Interviewer: The target is the ribonuclease VapC: MILPDANLLLYAYDSDSPFHKAAAKWWTGLLSGHAPVGLCPVVIFSFLRLATHARVYERPLTVAEATARISSWIERPNVRVLYPGPKHLDVVCSLLTAAGTAGNLVSDAQIAALALEYGAEVHSADTDFARFKGLKWTNPLSHEE

The starting minibinder is: VRKKTRNEYHIELIRALLKTGNDQDPRVIEIFRKLDALYAEKARGLSISEMSPFDLAIYRRNQ

This is the structural model for those sequences.
Amino acid sequence: MILPDANLLLYAYDSDSPFHKAAAKWWTGLLSGHAPVGLCPVVIFSFLRLATHARVYERPLTVAEATARISSWIERPNVRVLYPGPKHLDVVCSLLTAAGTAGNLVSDAQIAALALEYGAEVHSADTDFARFKGLKWTNPLSHEE
Amino acid sequence: VRKKTRNEYHIELIRALLKTGNDQDPRVIEIFRKLDALYAEKARGLSISEMSPFDLAIYRRNQ
Repeated sequence: MILPDANLLLYAYDSDSPFHKAAAKWWTGLLSGHAPVGLCPVVIFSFLRLATHARVYERPLTVAEATARISSWIERPNVRVLYPGPKHLDVVCSLLTAAGTAGNLVSDAQIAALALEYGAEVHSADTDFARFKGLKWTNPLSHEE
Repeated sequence: VRKKTRNEYHIELIRALLKTGNDQDPRVIEIFRKLDALYAEKARGLSISEMSPFDLAIYRRNQ
């Protein structure tokens, strides 16, 4: 199972990003493939917040456009929405304790904890995921054009 | 070391917003200021009627 981070999804829908071509190819490949894809609420909400943000993008998505994108992803037969299980808070706190800090890592730790709970691999451009021991993490853009 | 491009600042902005979840974080505010300055420089040769809504918002913020 692959759990995509919000940064890759944002690049996939930003034609002005230098990462756009690679991220769009990666995302369409996942959505049209057979590998299970897990979307978590933290990632979905981050996409909604940033993709519609008038200070982030010259042409932000409308709320209708952003929610239509999310609906199109969830409608794919290989896509599941991943919710925290009973141990989620314990896993998050353990990851942050082992890293020795919280602050800016709390969002990443929530994603990492869900990946551990579901046996998923995180796909992200954020190298901070390497800080979480036992986590499978790949930057799918690092070896593409 | 050369000046960062708009694309480099934009990548930093997305990273900072995703990590902090806070538009008022001092690092986010500084990145917004850097980007506003770059976009204002781009727009310097435009009349107000030539500005997109995005360009106009930056122009008004930098008055």

Designer: All structures and binding effects here are computed predictions, not laboratory measurements.

Interviewer: What does L17→I + D23→E do to the binder?

Designer: L17, in its first helix, rests against target L50, while loop residue D23 forms a salt bridge with target R49 and a hydrogen bond with H53. The variant is a poorer predicted binder, so the starting design remains the baseline. Both replacements keep those partners, but binder L18 loses target L10. Even similar side chains may shift the fit.

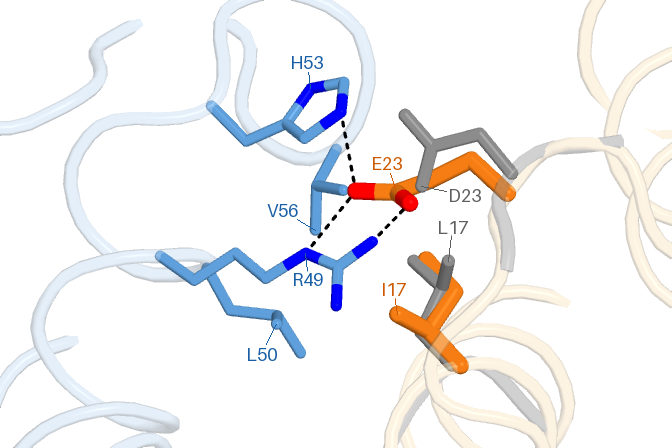
L17→I + D23→E, with old side chains gray, new ones orange, and target R49, L50, H53 and V56 blue. In every panel, a dashed line is a polar contact in that particular model; a bond that most other predictions lack is treated as absent in the text.

Interviewer: And L17→E + L18→M + R27→M?

Designer: L17 meets target L50, L18 nestles among target A6, N7, L10 and L50, and R27 grazes target N104. This gives a far poorer predicted binder, with no reliable placement on the target. Putting a charged glutamate against a hydrophobic surface is a plausible cause, though the swaps are not separated.

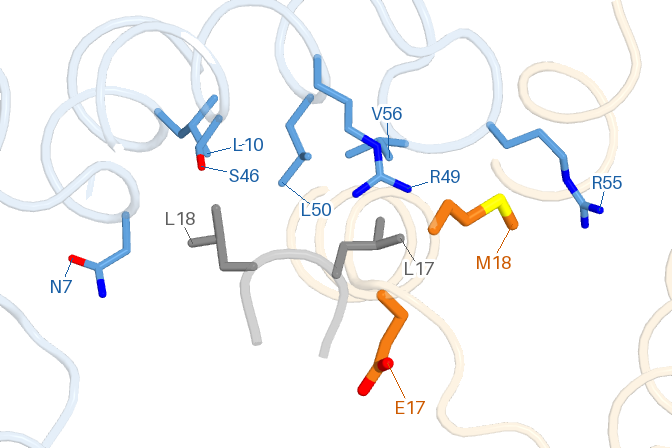
L17→E + L18→M overlaid on the earlier pose, near target N7, L10 and L50.

Interviewer: What about R15→H + D23→Y?

Designer: R15 pairs with target D126, and D23 with target R49 and H53. The result is a much poorer predicted binder. Its position is uncertain, but neither replacement normally carries a full charge, so lost salt bridges are a likely reason.

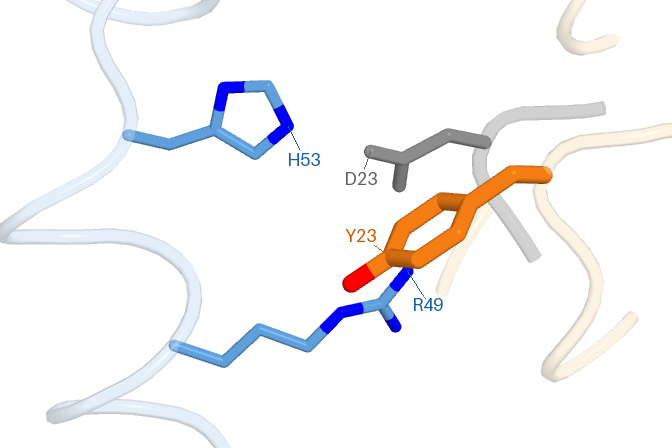
D23→Y overlaid on the earlier pose, beside target R49 and H53.

Interviewer: How does N7→K + L18→W + F54→Y fare?

Designer: N7 touches target P18, L18 fills the patch around target L10, and F54, in the third helix, lies against target Y57 and E58. It is a poorer predicted binder. K7 and Y54 keep their partners. W18 retains target A6 but otherwise moves to V42, S46, S107 and I111, with hydrogen bonds to S107 and D108. Other binder residues gain contacts too, yet these may not make up for leucine's fit.

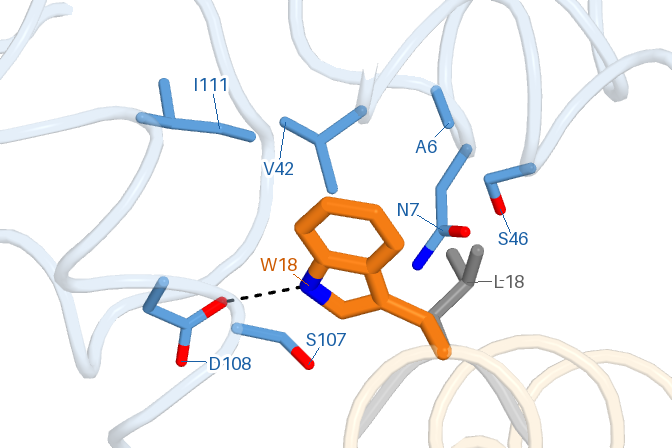
L18→W among target A6, V42, S46, S107, D108 and I111.

Interviewer: What comes of I11→R + S52→H + F54→M?

Designer: I11 leans on target F19, loop residue S52 brushes target E58, and F54 covers target Y57 and E58. Together the swaps make a poorer predicted binder. H52 gains a hydrogen bond to target E58, but M54 loses target Y57, and R11 brings charge beside target F19. Weaker hydrophobic packing may outweigh the polar gain.

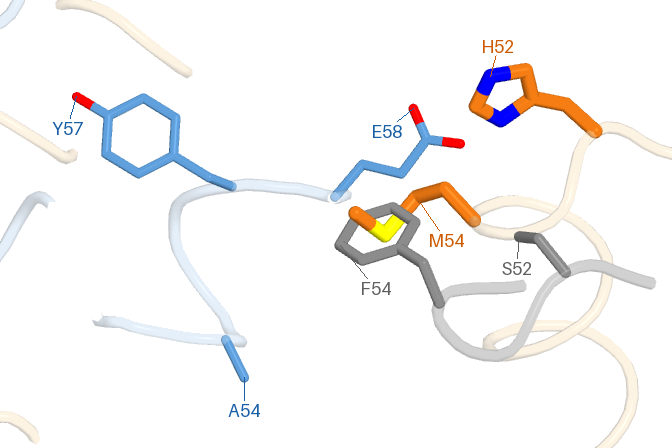
S52→H + F54→M near target A54, Y57 and E58.

Interviewer: And N7→D + I29→Q?

Designer: N7 sits against target P18, while Q29's predecessor, I29 in the second helix, has no lasting target contact. This is a better predicted binder and becomes the baseline. D7 still touches target P18, and Q29 finds no partner, so the contacts do not explain the gain.

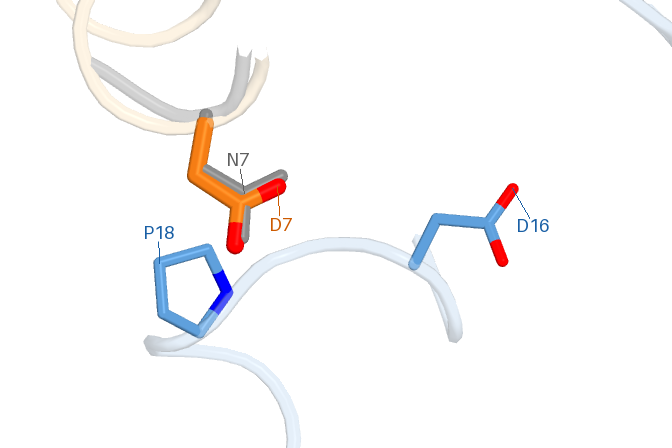
N7→D beside target D16 and P18.

Interviewer: From there, what does D7→M + K19→N + T20→L do?

Designer: D7 touches target P18, and T20 skims target N104. K19 lies against that same N104 and forms salt bridges with target D108, D126 and D128. The design becomes a far poorer predicted binder, without a dependable pose. A neutral asparagine probably cannot replace lysine in that acidic cluster.

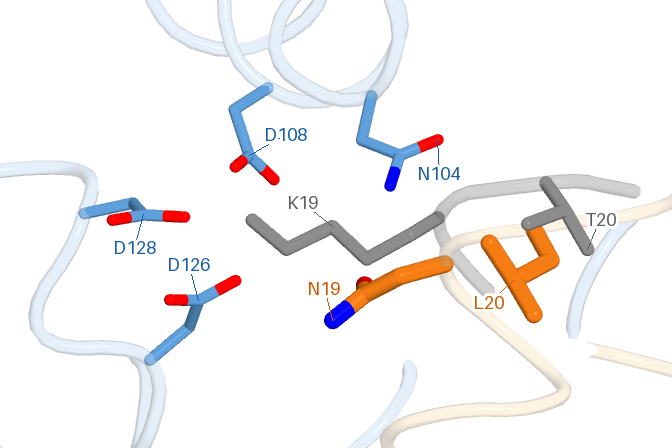
K19→N + T20→L overlaid on the earlier pose, near target N104, D108, D126 and D128.

Interviewer: What about R15→K + K19→M + F32→M?

Designer: In this baseline R15 pairs with target D126 and D128, sharing the cluster with K19, while F32 rests on target R55. Out comes a much poorer predicted binder. M19 keeps target N104 and M32 keeps target R55, but the salt bridges from positions 15 and 19 vanish. K15 is positive yet holds no steady contact, suggesting that arginine's reach matters.

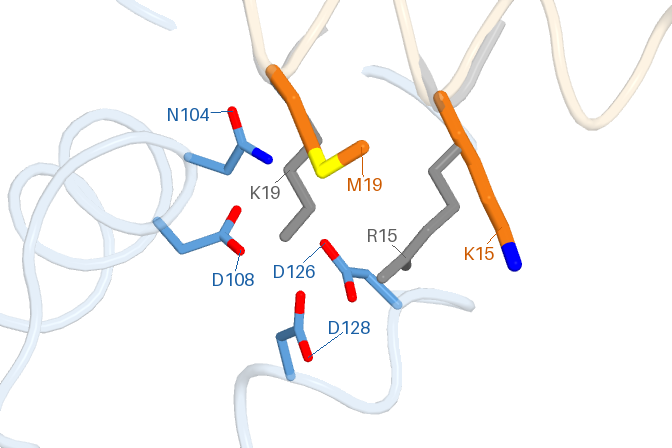
R15→K + K19→M near target N104, D108, D126 and D128.

Interviewer: How does the round with Q24→N + Y39→D + S52→T go?

Designer: Only S52 reaches the target, lightly, at E58. The variant is about as good a predicted binder, and the baseline stays. T52 loses that touch and binder R61 stops packing against target R55, so those contacts may matter little.

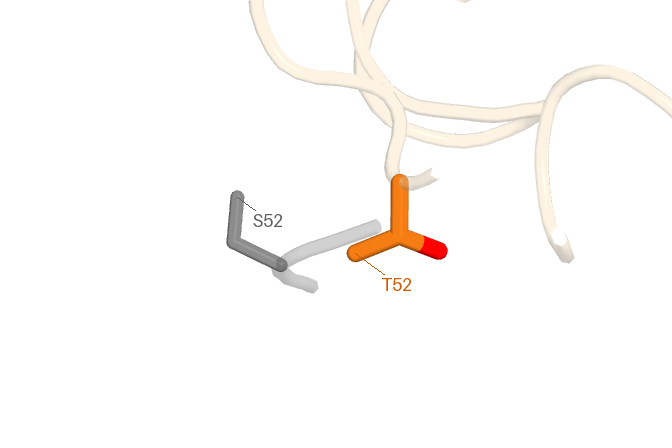
S52→T, with the old binder overlaid on the new pose.

Interviewer: And K34→Q + A43→I?

Designer: Both sit in the second helix without steady target partners. Predicted binding is essentially unchanged, and neither swap is kept. The new residues also stay off the target, and binder D55 comes near the like-charged target E58 at no evident cost.

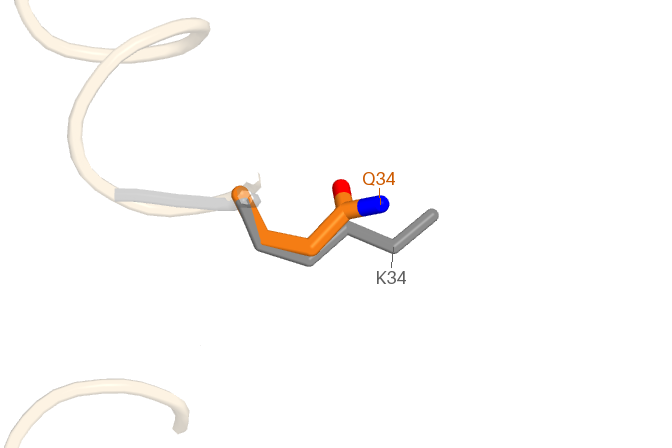
K34→Q, with no target residue close enough to draw.

Interviewer: What happens with L13→I + F32→A + F54→M?

Designer: These span all three helices, touching target V56, R55 and E58 respectively. They yield a far poorer predicted binder that cannot be placed with confidence. Alanine removes the ring that lay against target R55, and disturbing several supports for one target loop may compound the loss.

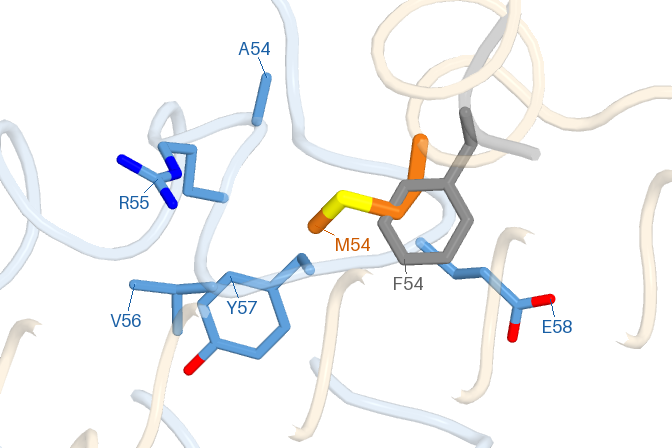
F54→M beside target residues A54 through E58.

Interviewer: What about I14→V + K34→Q + L38→I?

Designer: I14, in the first helix, lightly touches target L10, Y11, L50, V56 and Y57; the other two have no regular partner. The combination is a better predicted binder, and all three swaps enter the baseline. V14 keeps those light contacts except Y11. A smaller side chain might ease the fit, but the contacts offer no clear explanation.

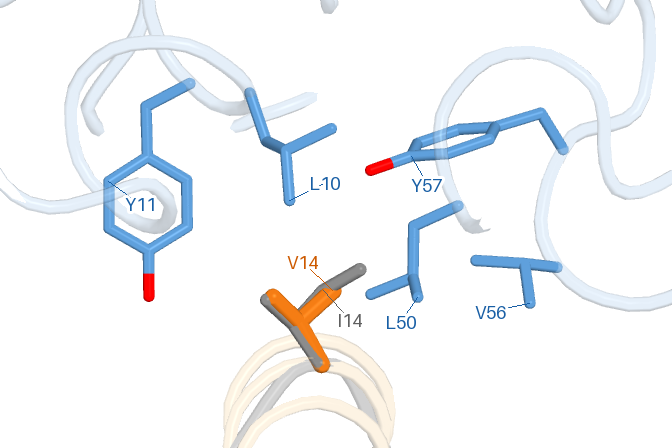
I14→V among target L10, Y11, L50, V56 and Y57.

Interviewer: And I11→E + I48→A?

Designer: I11 lies against target F19, while I48 sits in a loop off the interface. This one is a poorer predicted binder. E11 still reaches target F19, but a carboxylate probably suits that aromatic ring less than a hydrocarbon does. Arginine here also accompanied a decline, though neither swap stands alone.

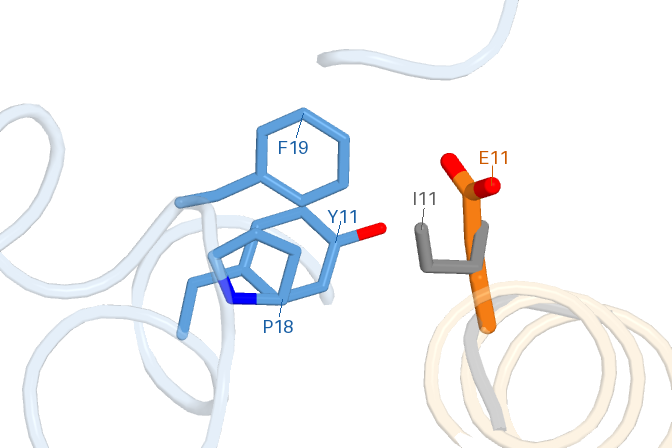
I11→E near target Y11, P18 and F19.

Interviewer: How does I31→L + S47→P + D55→Q turn out?

Designer: They lie in the second helix, a loop and the third helix, none steadily touching the target. The result is a better predicted binder and the new baseline. No contacts appear that explain it. Proline might stiffen the loop, or glutamine might ease occasional repulsion from target E58, but both are conjecture.

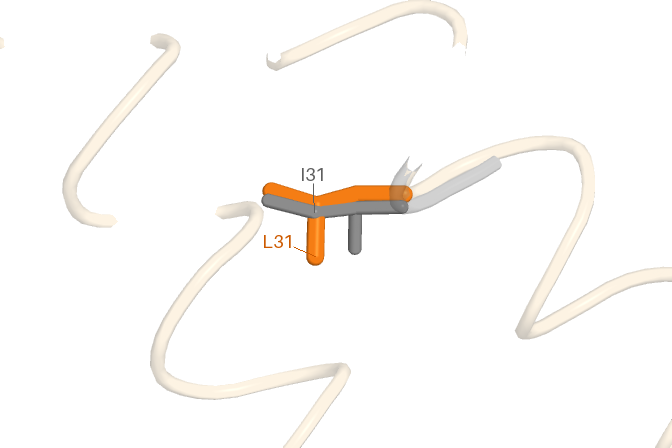
I31→L, with no target residue near enough to show.

Interviewer: What does I11→F + L13→M + K19→E do?

Designer: I11 meets target F19, L13 meets target V56, and K19 engages the acidic cluster. The swaps produce a much poorer predicted binder. F11 adds target Y11 and M13 keeps its partner, but E19 puts negative charge beside target D126 and D128. Trading attraction for repulsion is the likeliest cause.

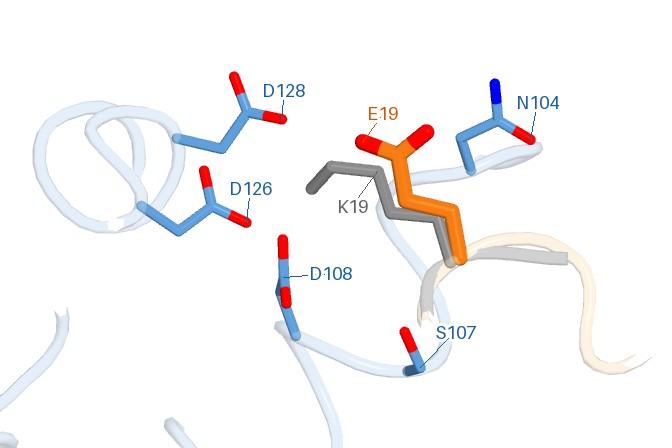
K19→E near target N104, D108, D126 and D128.

Interviewer: And R15→H + K19→E + N22→Q?

Designer: R15 and K19 supply the bridges to the cluster, and loop residue N22 grazes target R49. It is a poorer predicted binder. H15 only skims target D126 and D128, while E19 faces those like charges and target D108. Q22 loses its touch, and binder L18 loses target A6. Charge mismatch again seems responsible, though the contacts do not explain why this drop is smaller.

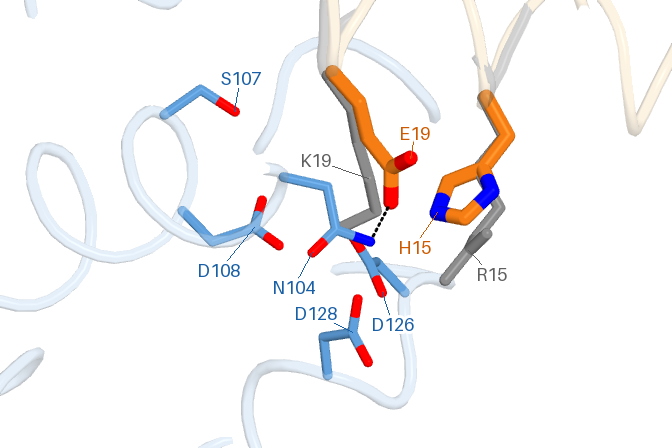
R15→H + K19→E near target D108, D126 and D128.

Interviewer: What comes of L17→K + D36→E + S52→G?

Designer: L17 rests on target L50, D36 pairs with target R55, and S52 brushes target E58. This makes a far poorer predicted binder. E36 and G52 keep their contacts, though binder R61 slips off target R55. K17 still meets target L50 but sits near the positive target R49. With the earlier glutamate variant, this suggests position 17 tolerates neither charge.

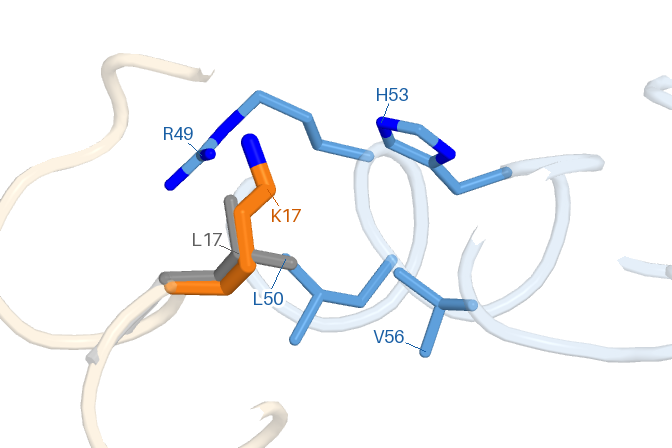
L17→K among target R49, L50, H53 and V56.

Interviewer: What about V14→I + N22→D?

Designer: V14 lightly touches target L10, L50, V56 and Y57, and N22 just reaches target R49. The variant is neither a better nor a poorer predicted binder, so the baseline holds. I14 sits more firmly against target L50, while D22 still only grazes target R49. That casts doubt on valine as the source of the earlier gain.

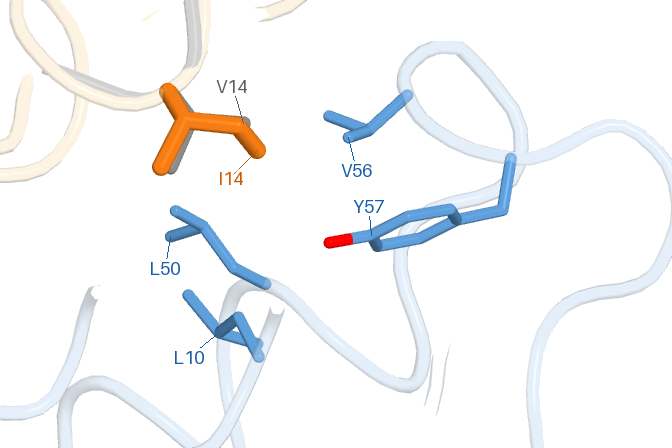
V14→I among target L10, L50, V56 and Y57.

Interviewer: And D7→E + K19→S + D23→H?

Designer: D7 touches target P18, K19 bridges to the acidic cluster, and D23 holds target R49 and H53. The outcome is a much poorer predicted binder, with no trustworthy pose. Removing charged anchors at two separate sites is the probable reason.

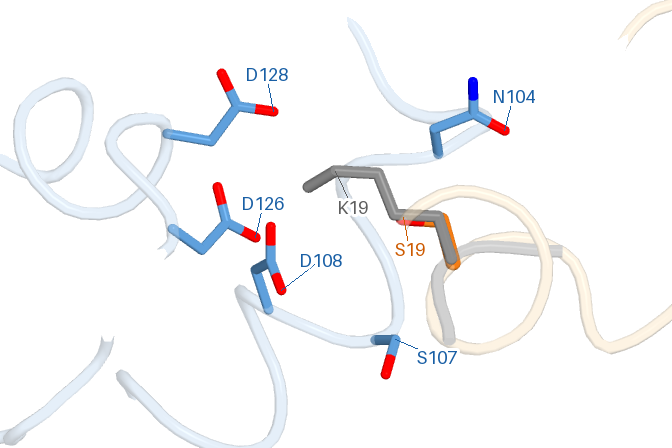
K19→S near target N104, D108, D126 and D128.

Interviewer: Which design comes out best overall?

Designer: The baseline carrying N7→D + I14→V + I29→Q + I31→L + K34→Q + L38→I + S47→P + D55→Q: VRKKTRDEYHIELVRALLKTGNDQDPRVQELFRQLDAIYAEKARGLPISEMSPFQLAIYRRNQ

It is a far better predicted binder than the start, with a confidently modelled interface.

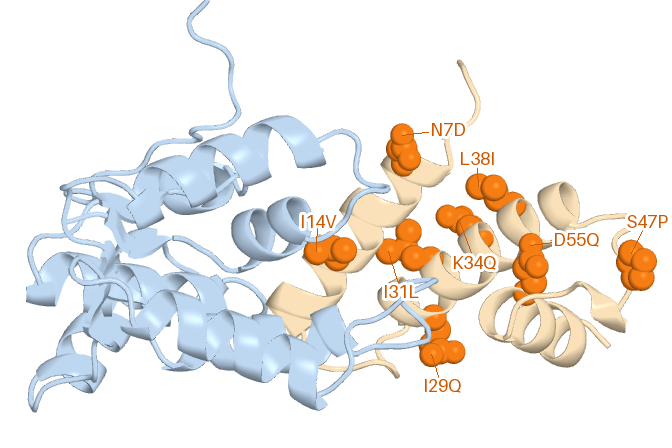
The final complex, with the target pale blue, the binder pale orange and side chains that differ from the start as orange spheres.

Interviewer: What does this target want from a binder?

Designer: The predictions favor a first helix combining positive charge with hydrophobic packing. Binder R15 and K19 meet the target's acidic cluster of D108, D126 and D128. Leucines at 17 and 18 cover the patch around target L50, I11 meets target F19, and L13 meets target V56, whose backbone hydrogen-bonds to binder H10.

In the following loop, they favor D23 against target R49 and H53, with the backbone of binder G21 also holding that arginine. Farther along, aromatic F32 and acidic D36 engage target R55, and binder F54 lies on target Y57 and E58.

Because the swaps come in groups, single-position lessons are inferences. Still, the predictions argue against removing the positive charge at 19, replacing R15 or D23, putting charge at 11 or 17, or enlarging L18. They favor keeping those anchors and varying residues that touch the target lightly or not at all.